Mutating a nanobody against an Immunity protein 30 domain

The target is an Immunity protein 30 domain-containing protein from Alteromonadales, possibly just one domain of it, and the binder is a 112-residue nanobody (VHH).

Target sequence: MKILQYGNEYLDSLLEGNPESLAYLFHTRIVKWNEPLVSEDECTYGLFNDVEESIKPYIAFDLIPAALDILHSCKKPSEIDCALWLLLGLIESTQTTEIPPALKSSIQHINELAKSSGESQINTVKSISEYYRNGL

Starting design: EVQLVESGGGLVQAGGSLRLSCVASGITDGLYSMAWYRQPPGNERDWVATIIAKYTIYADSVKGRFTVSRDNAKNTLYLQMNSLEPEDTATYYCWDISDDIWGQGTLVTVSS

Predicted starting complex, target first:
């Protein structure tokens, strides 16, 4: 099964900034979490590659609040890991160090989530903080 | 642990409406990452709708006819099904994505 064979409607809508399409793509990755042909990293890595290669920086910036909403809806460490990778990928696609207001207000809670979840999650949040160097 | 119980299924004529409920019990702090699936007779489970945080998304076959909603005070997920068609006949399941827990299902039969 091809992980990234989208219906064009969902990919086009995401690239236009539709937050429901972001939630749909996240959902499809979570559903495939335990499939034999998809590793934990590949669960969200494929979503990154498709989005990172095509998304415009201002749309990535505008989607940060939706990625945070998705992260805050997660409970399992594996889901939190996926949501943090999605968040970091969008952040890097913004091509700016301007801190989104939603991220600034959430960062303390995000750090607490990562500490309760595991080392991978802590490392991803560290990468997010390093992207913004001393600004979070 | 978390348990999910679907209800509200039954026999309905084409064009009719039905509302399914999925009640969660056990240790949960809300129904933020949930989905509805359905299994038509003799077929595999098909995705119907998903709610993640405040975002709802639907399969093309049900867009405009089905609405997912949630009442966290009652730990209940709903699926409002309008304009039902015979091809909507299936056992409907709710799924707690985070806990990877499925309900037992509720049968919906749409007669022509």
């Amino acid at each position: 099964m091809k992980i990234l064979q989208y219906g064009n409607e969902y990919l086009d809508s995401l690239l236009e900034g539709n937050p429901e399409s972001l939630a749909y793509l996240f959902h499809t990755r979570i559903v495939k979490w335990n499939e034999p042909l998809v590793s934990e990293d590949e669960c969200t890595y494929g979503l990154f590659n498709d989005v990172e290669e095509s998304i415009k920086p201002y749309i990535a910036f505008d989607l940060i609040p939706a990625a945070l909403d998705i992260l805050h809806s997660c409970k399992k460490p594996s889901e939190i890991d996926c949501a943090l990778w999605l968040l970091l990928g969008l952040i890097e696609s913004t091509q700016t160090t301007e801190i989104p207001p939603a991220l600034k207000s959430s960062i303390q809670h995000i750090n607490e989530l990562a500490k309760s979840s595991g080392e991978s999650q802590i490392n991803t949040v560290k990468s997010i903080s390093e992207y913004y160097r001393n600004g979070l | 642990e978390v348990q999910l119980v679907e209800s509200g299924g039954g026999l309905v004529q084409a064009g009719g409406s039905l509302r399914l409920s999925c009640v969660a019990s056990g240790i949960t702090d809300g129904l933020y990452s949930m989905a509805w699936y359905r299994q038509p007779p003799g077929n595999e489970r098909d995705w119907v709708a998903t709610i993640i945080a405040k975002y709802t998304i639907y399969a093309d076959s049900v867009k405009g006819r089905f609405t997912v909603s949630r009442d966290n005070a009652k730990n209940t997920l709903y699926l409002q099904m309008n304009s039902l068609e015979p091809e909507d006949t299936a056992t409907y399941y709710c799924w707690d994505i985070s806990d990877d827990i499925w309900g037992q299902g509720t049968l919906v039969t749409v007669s022509s």

The starting design lays its CDR2 across a mostly helical surface. Binder T50, I52, Y55 and I57 cover the target's P19 to H27 stretch and reach its A66, D69 and I70, while binder K54 forms a salt bridge with target D69. CDR1 meets target S73 and K75, CDR3 meets target V31, K76 and E79, and framework W47 rests on target Y24.

All structures and binding effects here are computed by a model, not measured. Numbering runs sequentially along each chain rather than by an antibody scheme. Every mutation is in the binder, and each trial is built on and compared with the best design so far, the current lead.

Trial 1. D100E lengthens a CDR3 aspartate that only grazes target K76. If we introduce it, the model predicts steady binding, so the starting design remains the current lead. E100 makes a salt bridge with target K76, but binder G30 loses its backbone hydrogen bond to target K75, and the two effects may cancel.

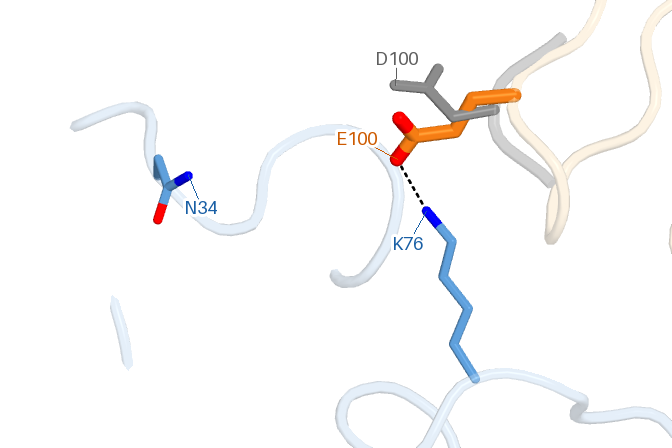
D100E near target N34 and K76, with the old side chain gray, the new one orange and target residues blue. In every panel, a dashed line is a polar contact in that particular model; the text follows the consensus of the predictions, so the two can differ.

Trial 2. Y55S and Y58F both alter CDR2. Y55 lies against target P19, E20, A23, A66 and D69 and hydrogen-bonds to D69, while Y58 just brushes target Y10. Predicted affinity for this variant drops sharply, and it is discarded. The model finds no reliable pose. Losing the broad footprint of Y55 is the likelier cause, although the pair cannot be separated.

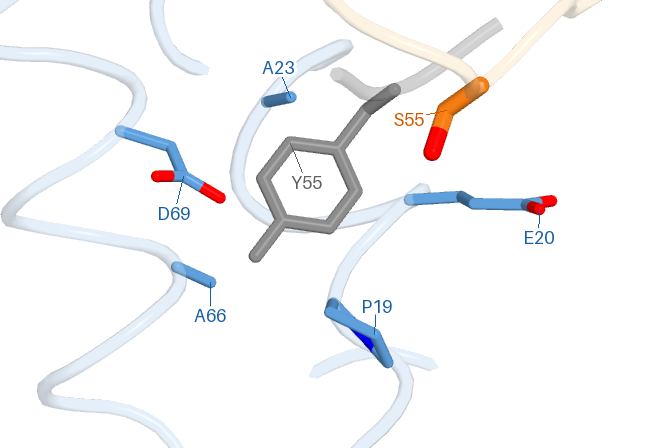
Y55S with target P19, E20, A23, A66 and D69.

Trial 3. T50R replaces a threonine resting on target H27, and D100K reverses the charge beside target K76. In silico, the pair should greatly lower affinity, so neither is kept. The complex cannot be placed with confidence. Arginine may crowd target H27, lysine may repel target K76, or both.

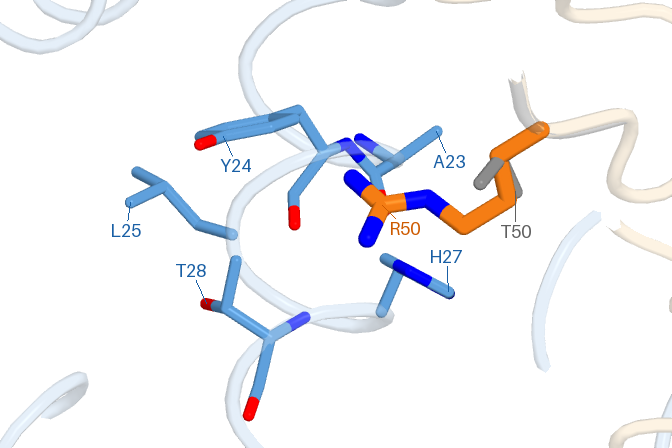
T50R laid onto the earlier design's pose, with target A23, Y24, H27 and T28.

Trial 4. Y55H puts a smaller ring in place of the tyrosine that spans target P19 to D69. If we introduce it, we can expect much looser binding, and Y55 stays. No dependable pose emerges. Since this mutation comes alone, it shows that position 55 matters: histidine probably cannot both fill the space and reach target D69.

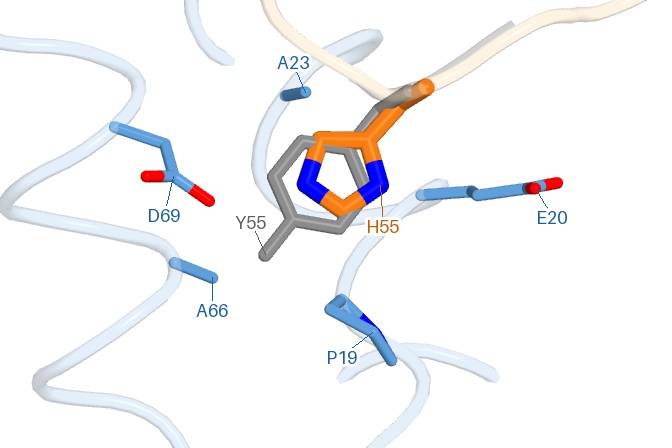
Y55H with target P19, E20, A23, A66 and D69.

Trial 5. Y55N changes that tyrosine to an amide, and D99K flips a CDR3 charge in faint contact with target K76. Predicted affinity goes far down, and both are dropped. The binding mode is uncertain. Asparagine lacks the ring and reach of tyrosine, which could be explanation enough, though an added lysine near the target's lysines may contribute.

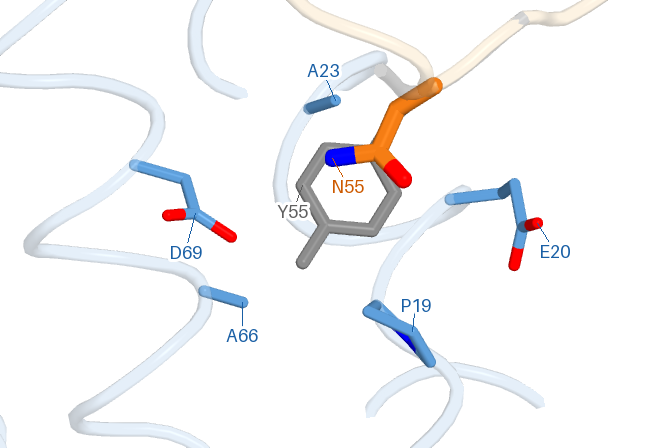
Y55N laid onto the earlier design's pose, with target P19, E20, A23, A66 and D69.

Trial 6. T56S removes a methyl group from a CDR2 residue that hardly meets target E20. In silico, it should raise affinity, and this variant becomes the current lead. S56 is just as peripheral, but binder W47 and I57 now pack against target H27, and binder D99 forms a salt bridge with target K75. Binder G30 loses its hydrogen bond to target K75, and binder I52 leaves target A23. The benefit may come from a small reseating of the nanobody.

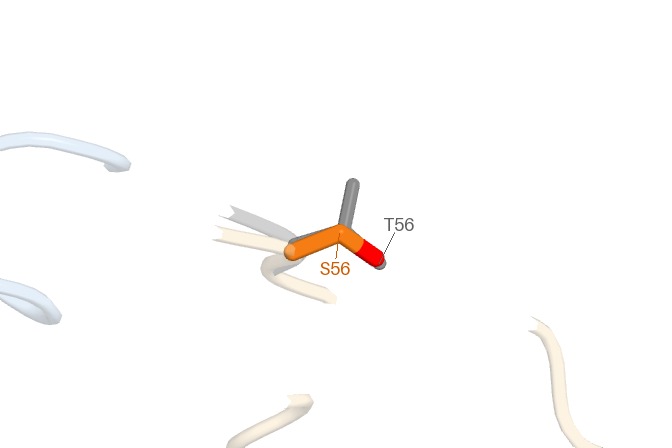
T56S, with no target residue close enough to be drawn.

Trial 7. Y32D swaps a CDR1 ring lying against target S73 and K75 for a short acid. If we introduce it, the model predicts tighter binding, so D32 joins S56 in the current lead. D32 only skims target S73, while binder I57 gains target Y10 and framework K63 forms a salt bridge with target E9. A negative charge may suit the neighborhood of target K75, or shedding the ring may let the far end settle. The local contacts alone do not explain the gain.

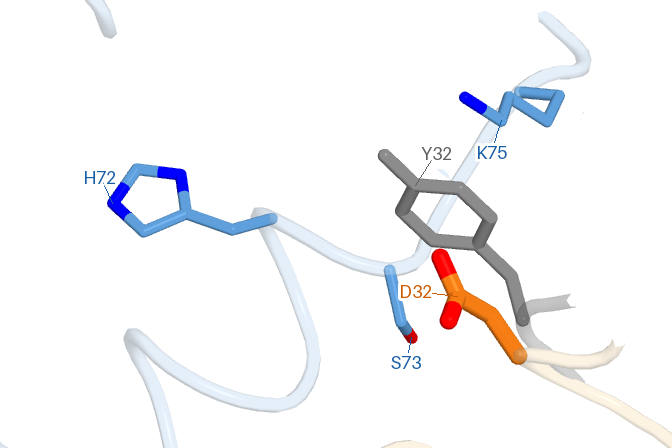
Y32D with target H72, S73 and K75.

Trial 8. I57V shortens an isoleucine that now contacts target Y10, E20, A23, Y24 and H27. S98Y enlarges a CDR3 serine that touches target K75 and hydrogen-bonds to target E79. Predicted affinity falls steeply, and the current lead stands. V57 no longer reaches target A23 or H27, Y98 leans on target E79 without the hydrogen bond, and binder I52 loses a contact with target F26. Either mutation could be responsible.

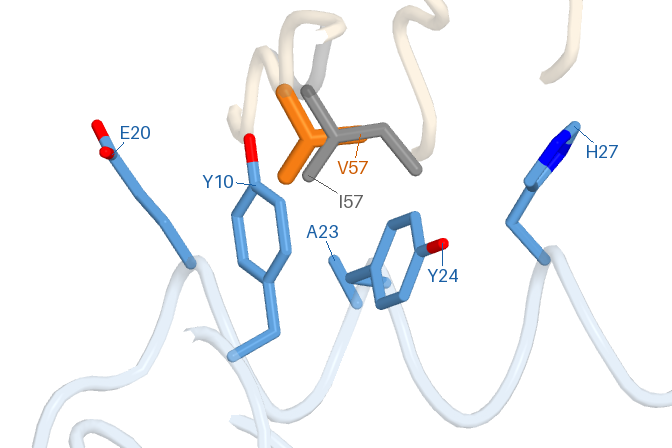
I57V with target Y10, E20, A23, Y24 and H27.

Trial 9. I57T makes the same isoleucine smaller and polar, and Y58T trims a residue whose backbone hydrogen-bonds to target Y10. In silico, they should lower affinity substantially, so neither carries forward. T58 keeps the backbone bond, but T57 holds only target Y24. Target H27 loses its packing with binder W47 and its hydrogen bond with binder T50, picking up binder W95 and I97 instead. Thinner packing at 57 looks like the main cost, though it is not isolated.

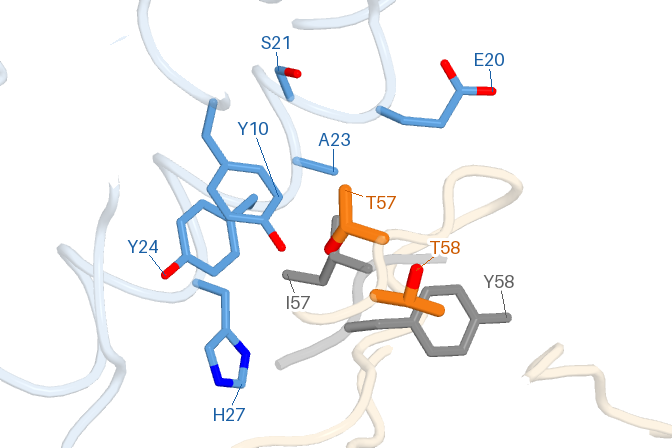
I57T and Y58T with target Y10, E20, A23, Y24 and H27.

Trial 10. K54E reverses the charge of the lysine paired with target D69, and I57W puts a large ring where isoleucine fits among target Y10, Y24 and H27. If we introduce both, we can expect far looser binding, and they are set aside. The model cannot settle on a pose. Repulsion from target D69 and overpacking at 57 are both plausible.

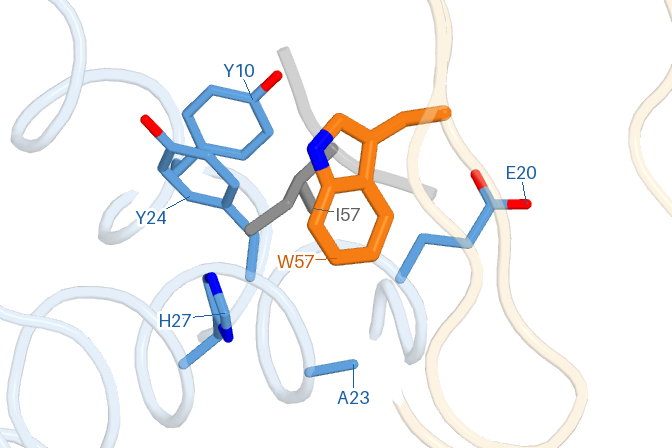
I57W with target Y10, E20, A23, Y24 and H27.

Trial 11. S56N changes the residue skirting target E20, and S98D replaces the serine bonded to target E79. Predicted affinity goes down markedly, so both serines stay. N56 remains marginal, while D98 still touches target K75 but trades the hydrogen bond for a like charge next to target E79. That repulsion is the more obvious suspect.

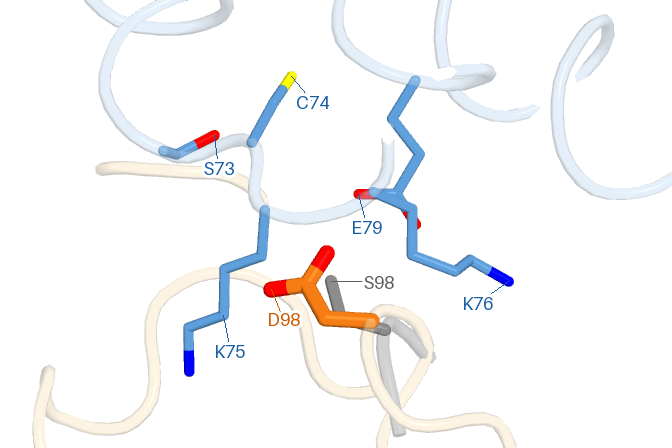
S98D with target S73, K75, K76 and E79.

Trial 12. T50H replaces the threonine that packs against and hydrogen-bonds to target H27, and Y55K replaces the tyrosine bonded to target D69. In silico, the pair should weaken binding greatly, and it is not kept. No credible pose is found. Lysine could in principle pair with target D69, but it offers no flat ring, and histidine may be too bulky at 50.

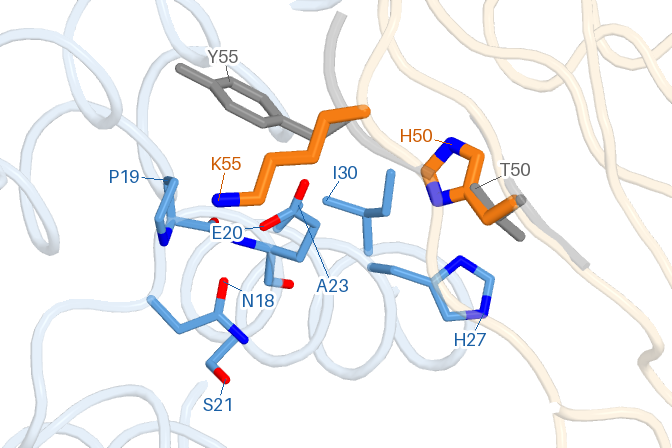
Y55K and T50H laid onto the earlier design's pose, with target P19, E20, A23 and H27.

Trial 13. T50Q, on its own, puts a longer polar side chain at the contact with target H27. If we introduce it, the model predicts much looser binding, so T50 stays. The pose is again unreliable. Glutamine can hydrogen-bond, but like arginine and histidine it is larger than threonine, which suggests there is little room here.

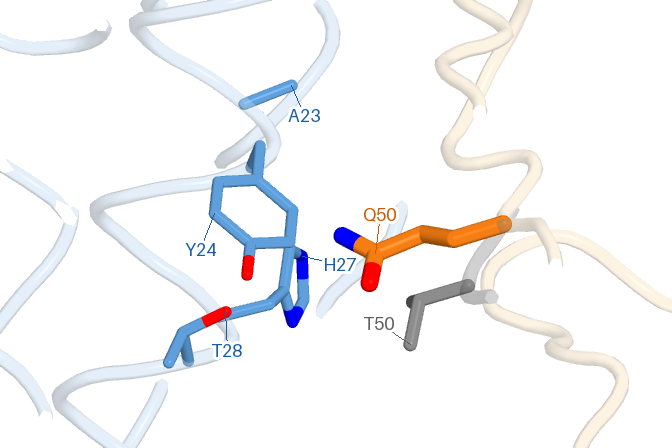
T50Q with target A23, Y24, H27 and T28.

Trial 14. S98E changes only the serine that meets target K75 and E79. Predicted affinity goes well down, and the current lead is unchanged. E98 adds packing on target C74 and hydrogen bonds involving the backbone at target K75 and K76, but it puts a negative charge beside target E79. Binder W47, I52 and I57 also lose contact with target H27, F26 and Y10, respectively. Every replacement tried at 98 gives up the hydrogen bond to target E79, and the new local contacts apparently cannot compensate.

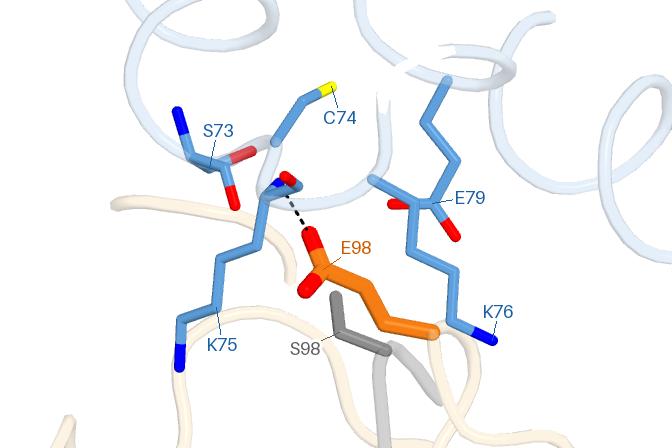
S98E with target S73, C74, K75, K76 and E79.

Trial 15. D29G and S33M change CDR1 residues that only brush target K75 and S73, respectively. In silico, they should raise affinity, and both enter the current lead. G29 has no lasting target contact, whereas M33 packs against target F26, S73 and E79. The flexible, nonpolar methionine probably fills space that serine leaves empty, though glycine could also help by relaxing the loop.

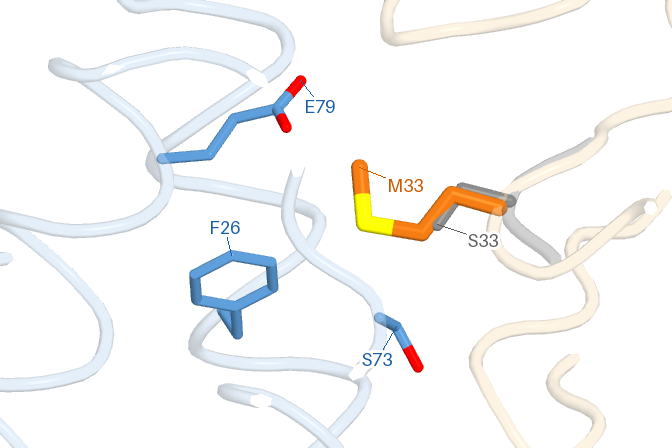
S33M with target F26, S73 and E79.

Trial 16. I52K puts a charge where isoleucine sits against target H27 and I70. If we introduce it, we can expect far looser binding, so I52 stays. The model gives no trustworthy pose, probably because burying a lysine in this largely nonpolar spot is costly.

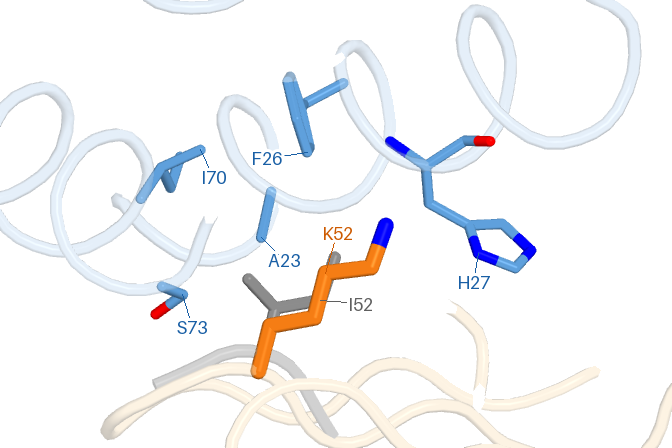
I52K laid onto the earlier design's pose, with target A23, F26, H27, I70 and S73.

Trial 17. G30N adds a side chain at the fringe of target K75, and I52W enlarges the residue on target H27 and I70. Predicted affinity drops a long way, and both are rejected. N30 stays marginal. W52 adds target F26 and I30 and a hydrogen bond to target S73, but binder M33 loses target F26 and E79. The tryptophan seems to compete with the methionine for space, although a cost from losing glycine cannot be excluded.

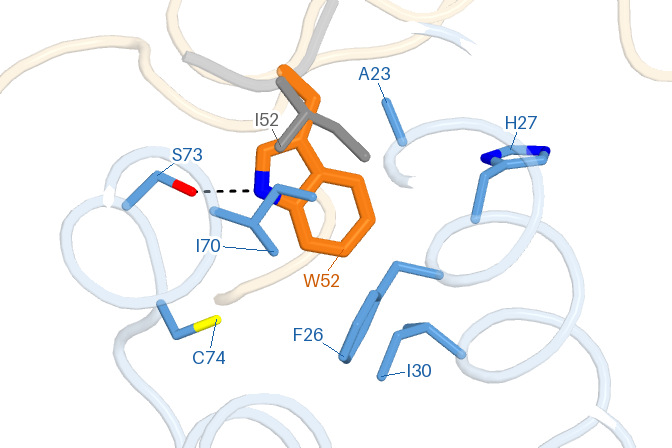
I52W with target F26, H27, I30, I70 and S73.

Trial 18. K54R changes a lysine that by now has only slight contact with target D69. In silico, it should leave affinity about the same, so K54 is retained. R54 forms a salt bridge with target D69, but such a pair may gain little over each charge interacting with water.

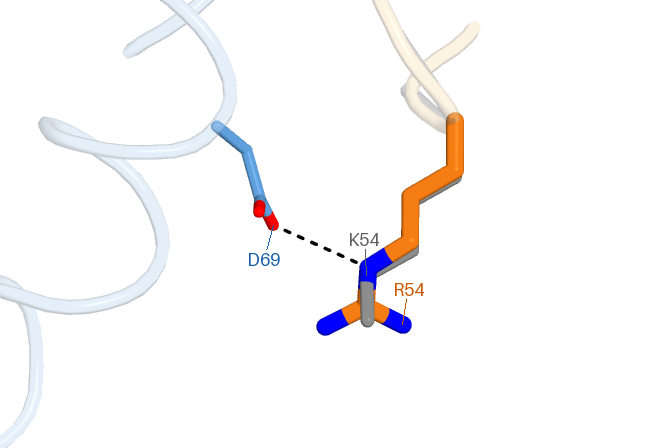
K54R with target D69.

The best design overall comes from trial 15 and carries D29G, Y32D, S33M and T56S. Its interface is modelled with confidence, and it is predicted to bind far better than the starting design.

Final design: EVQLVESGGGLVQAGGSLRLSCVASGITGGLDMMAWYRQPPGNERDWVATIIAKYSIYADSVKGRFTVSRDNAKNTLYLQMNSLEPEDTATYYCWDISDDIWGQGTLVTVSS

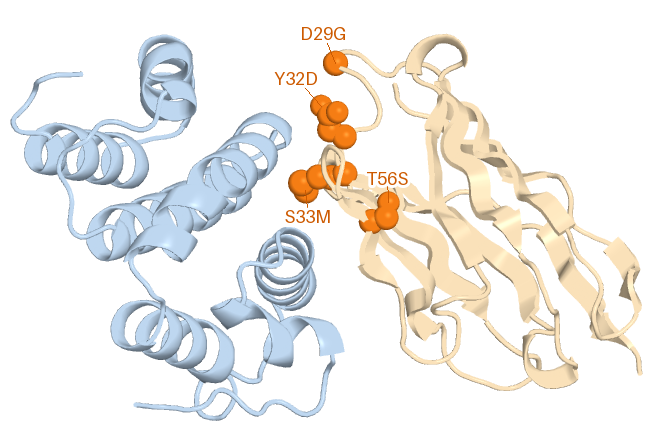
The final complex, with the target pale blue, the binder pale orange and the side chains that differ from the start as orange spheres.

So what does this target want? The predictions favor a closely fitted CDR2: tyrosine at 55 to cover target P19, E20, A23 and A66 and bond to D69, a small threonine at 50 against target H27, and isoleucines at 52 and 57 for medium-sized nonpolar packing. The case for 57 is less direct, since it is only ever mutated alongside another position. Binder W47 on target Y24 and H27, and W95 on target V31, complete the modelled packing.

Around that core, the predictions favor serine at 98 facing target E79, serine at 56, aspartate at 32, and methionine at 33 together with glycine at 29. Binder K63 and D99 supply charges complementary to target E9 and K75. They argue against replacing Y55, adding bulk at 50, putting charge or a large ring at 52, or placing an acid next to target E79. Extra salt bridges from 54 or 100 bring no clear predicted gain, so preserving the fit of the core counts for more than adding contacts.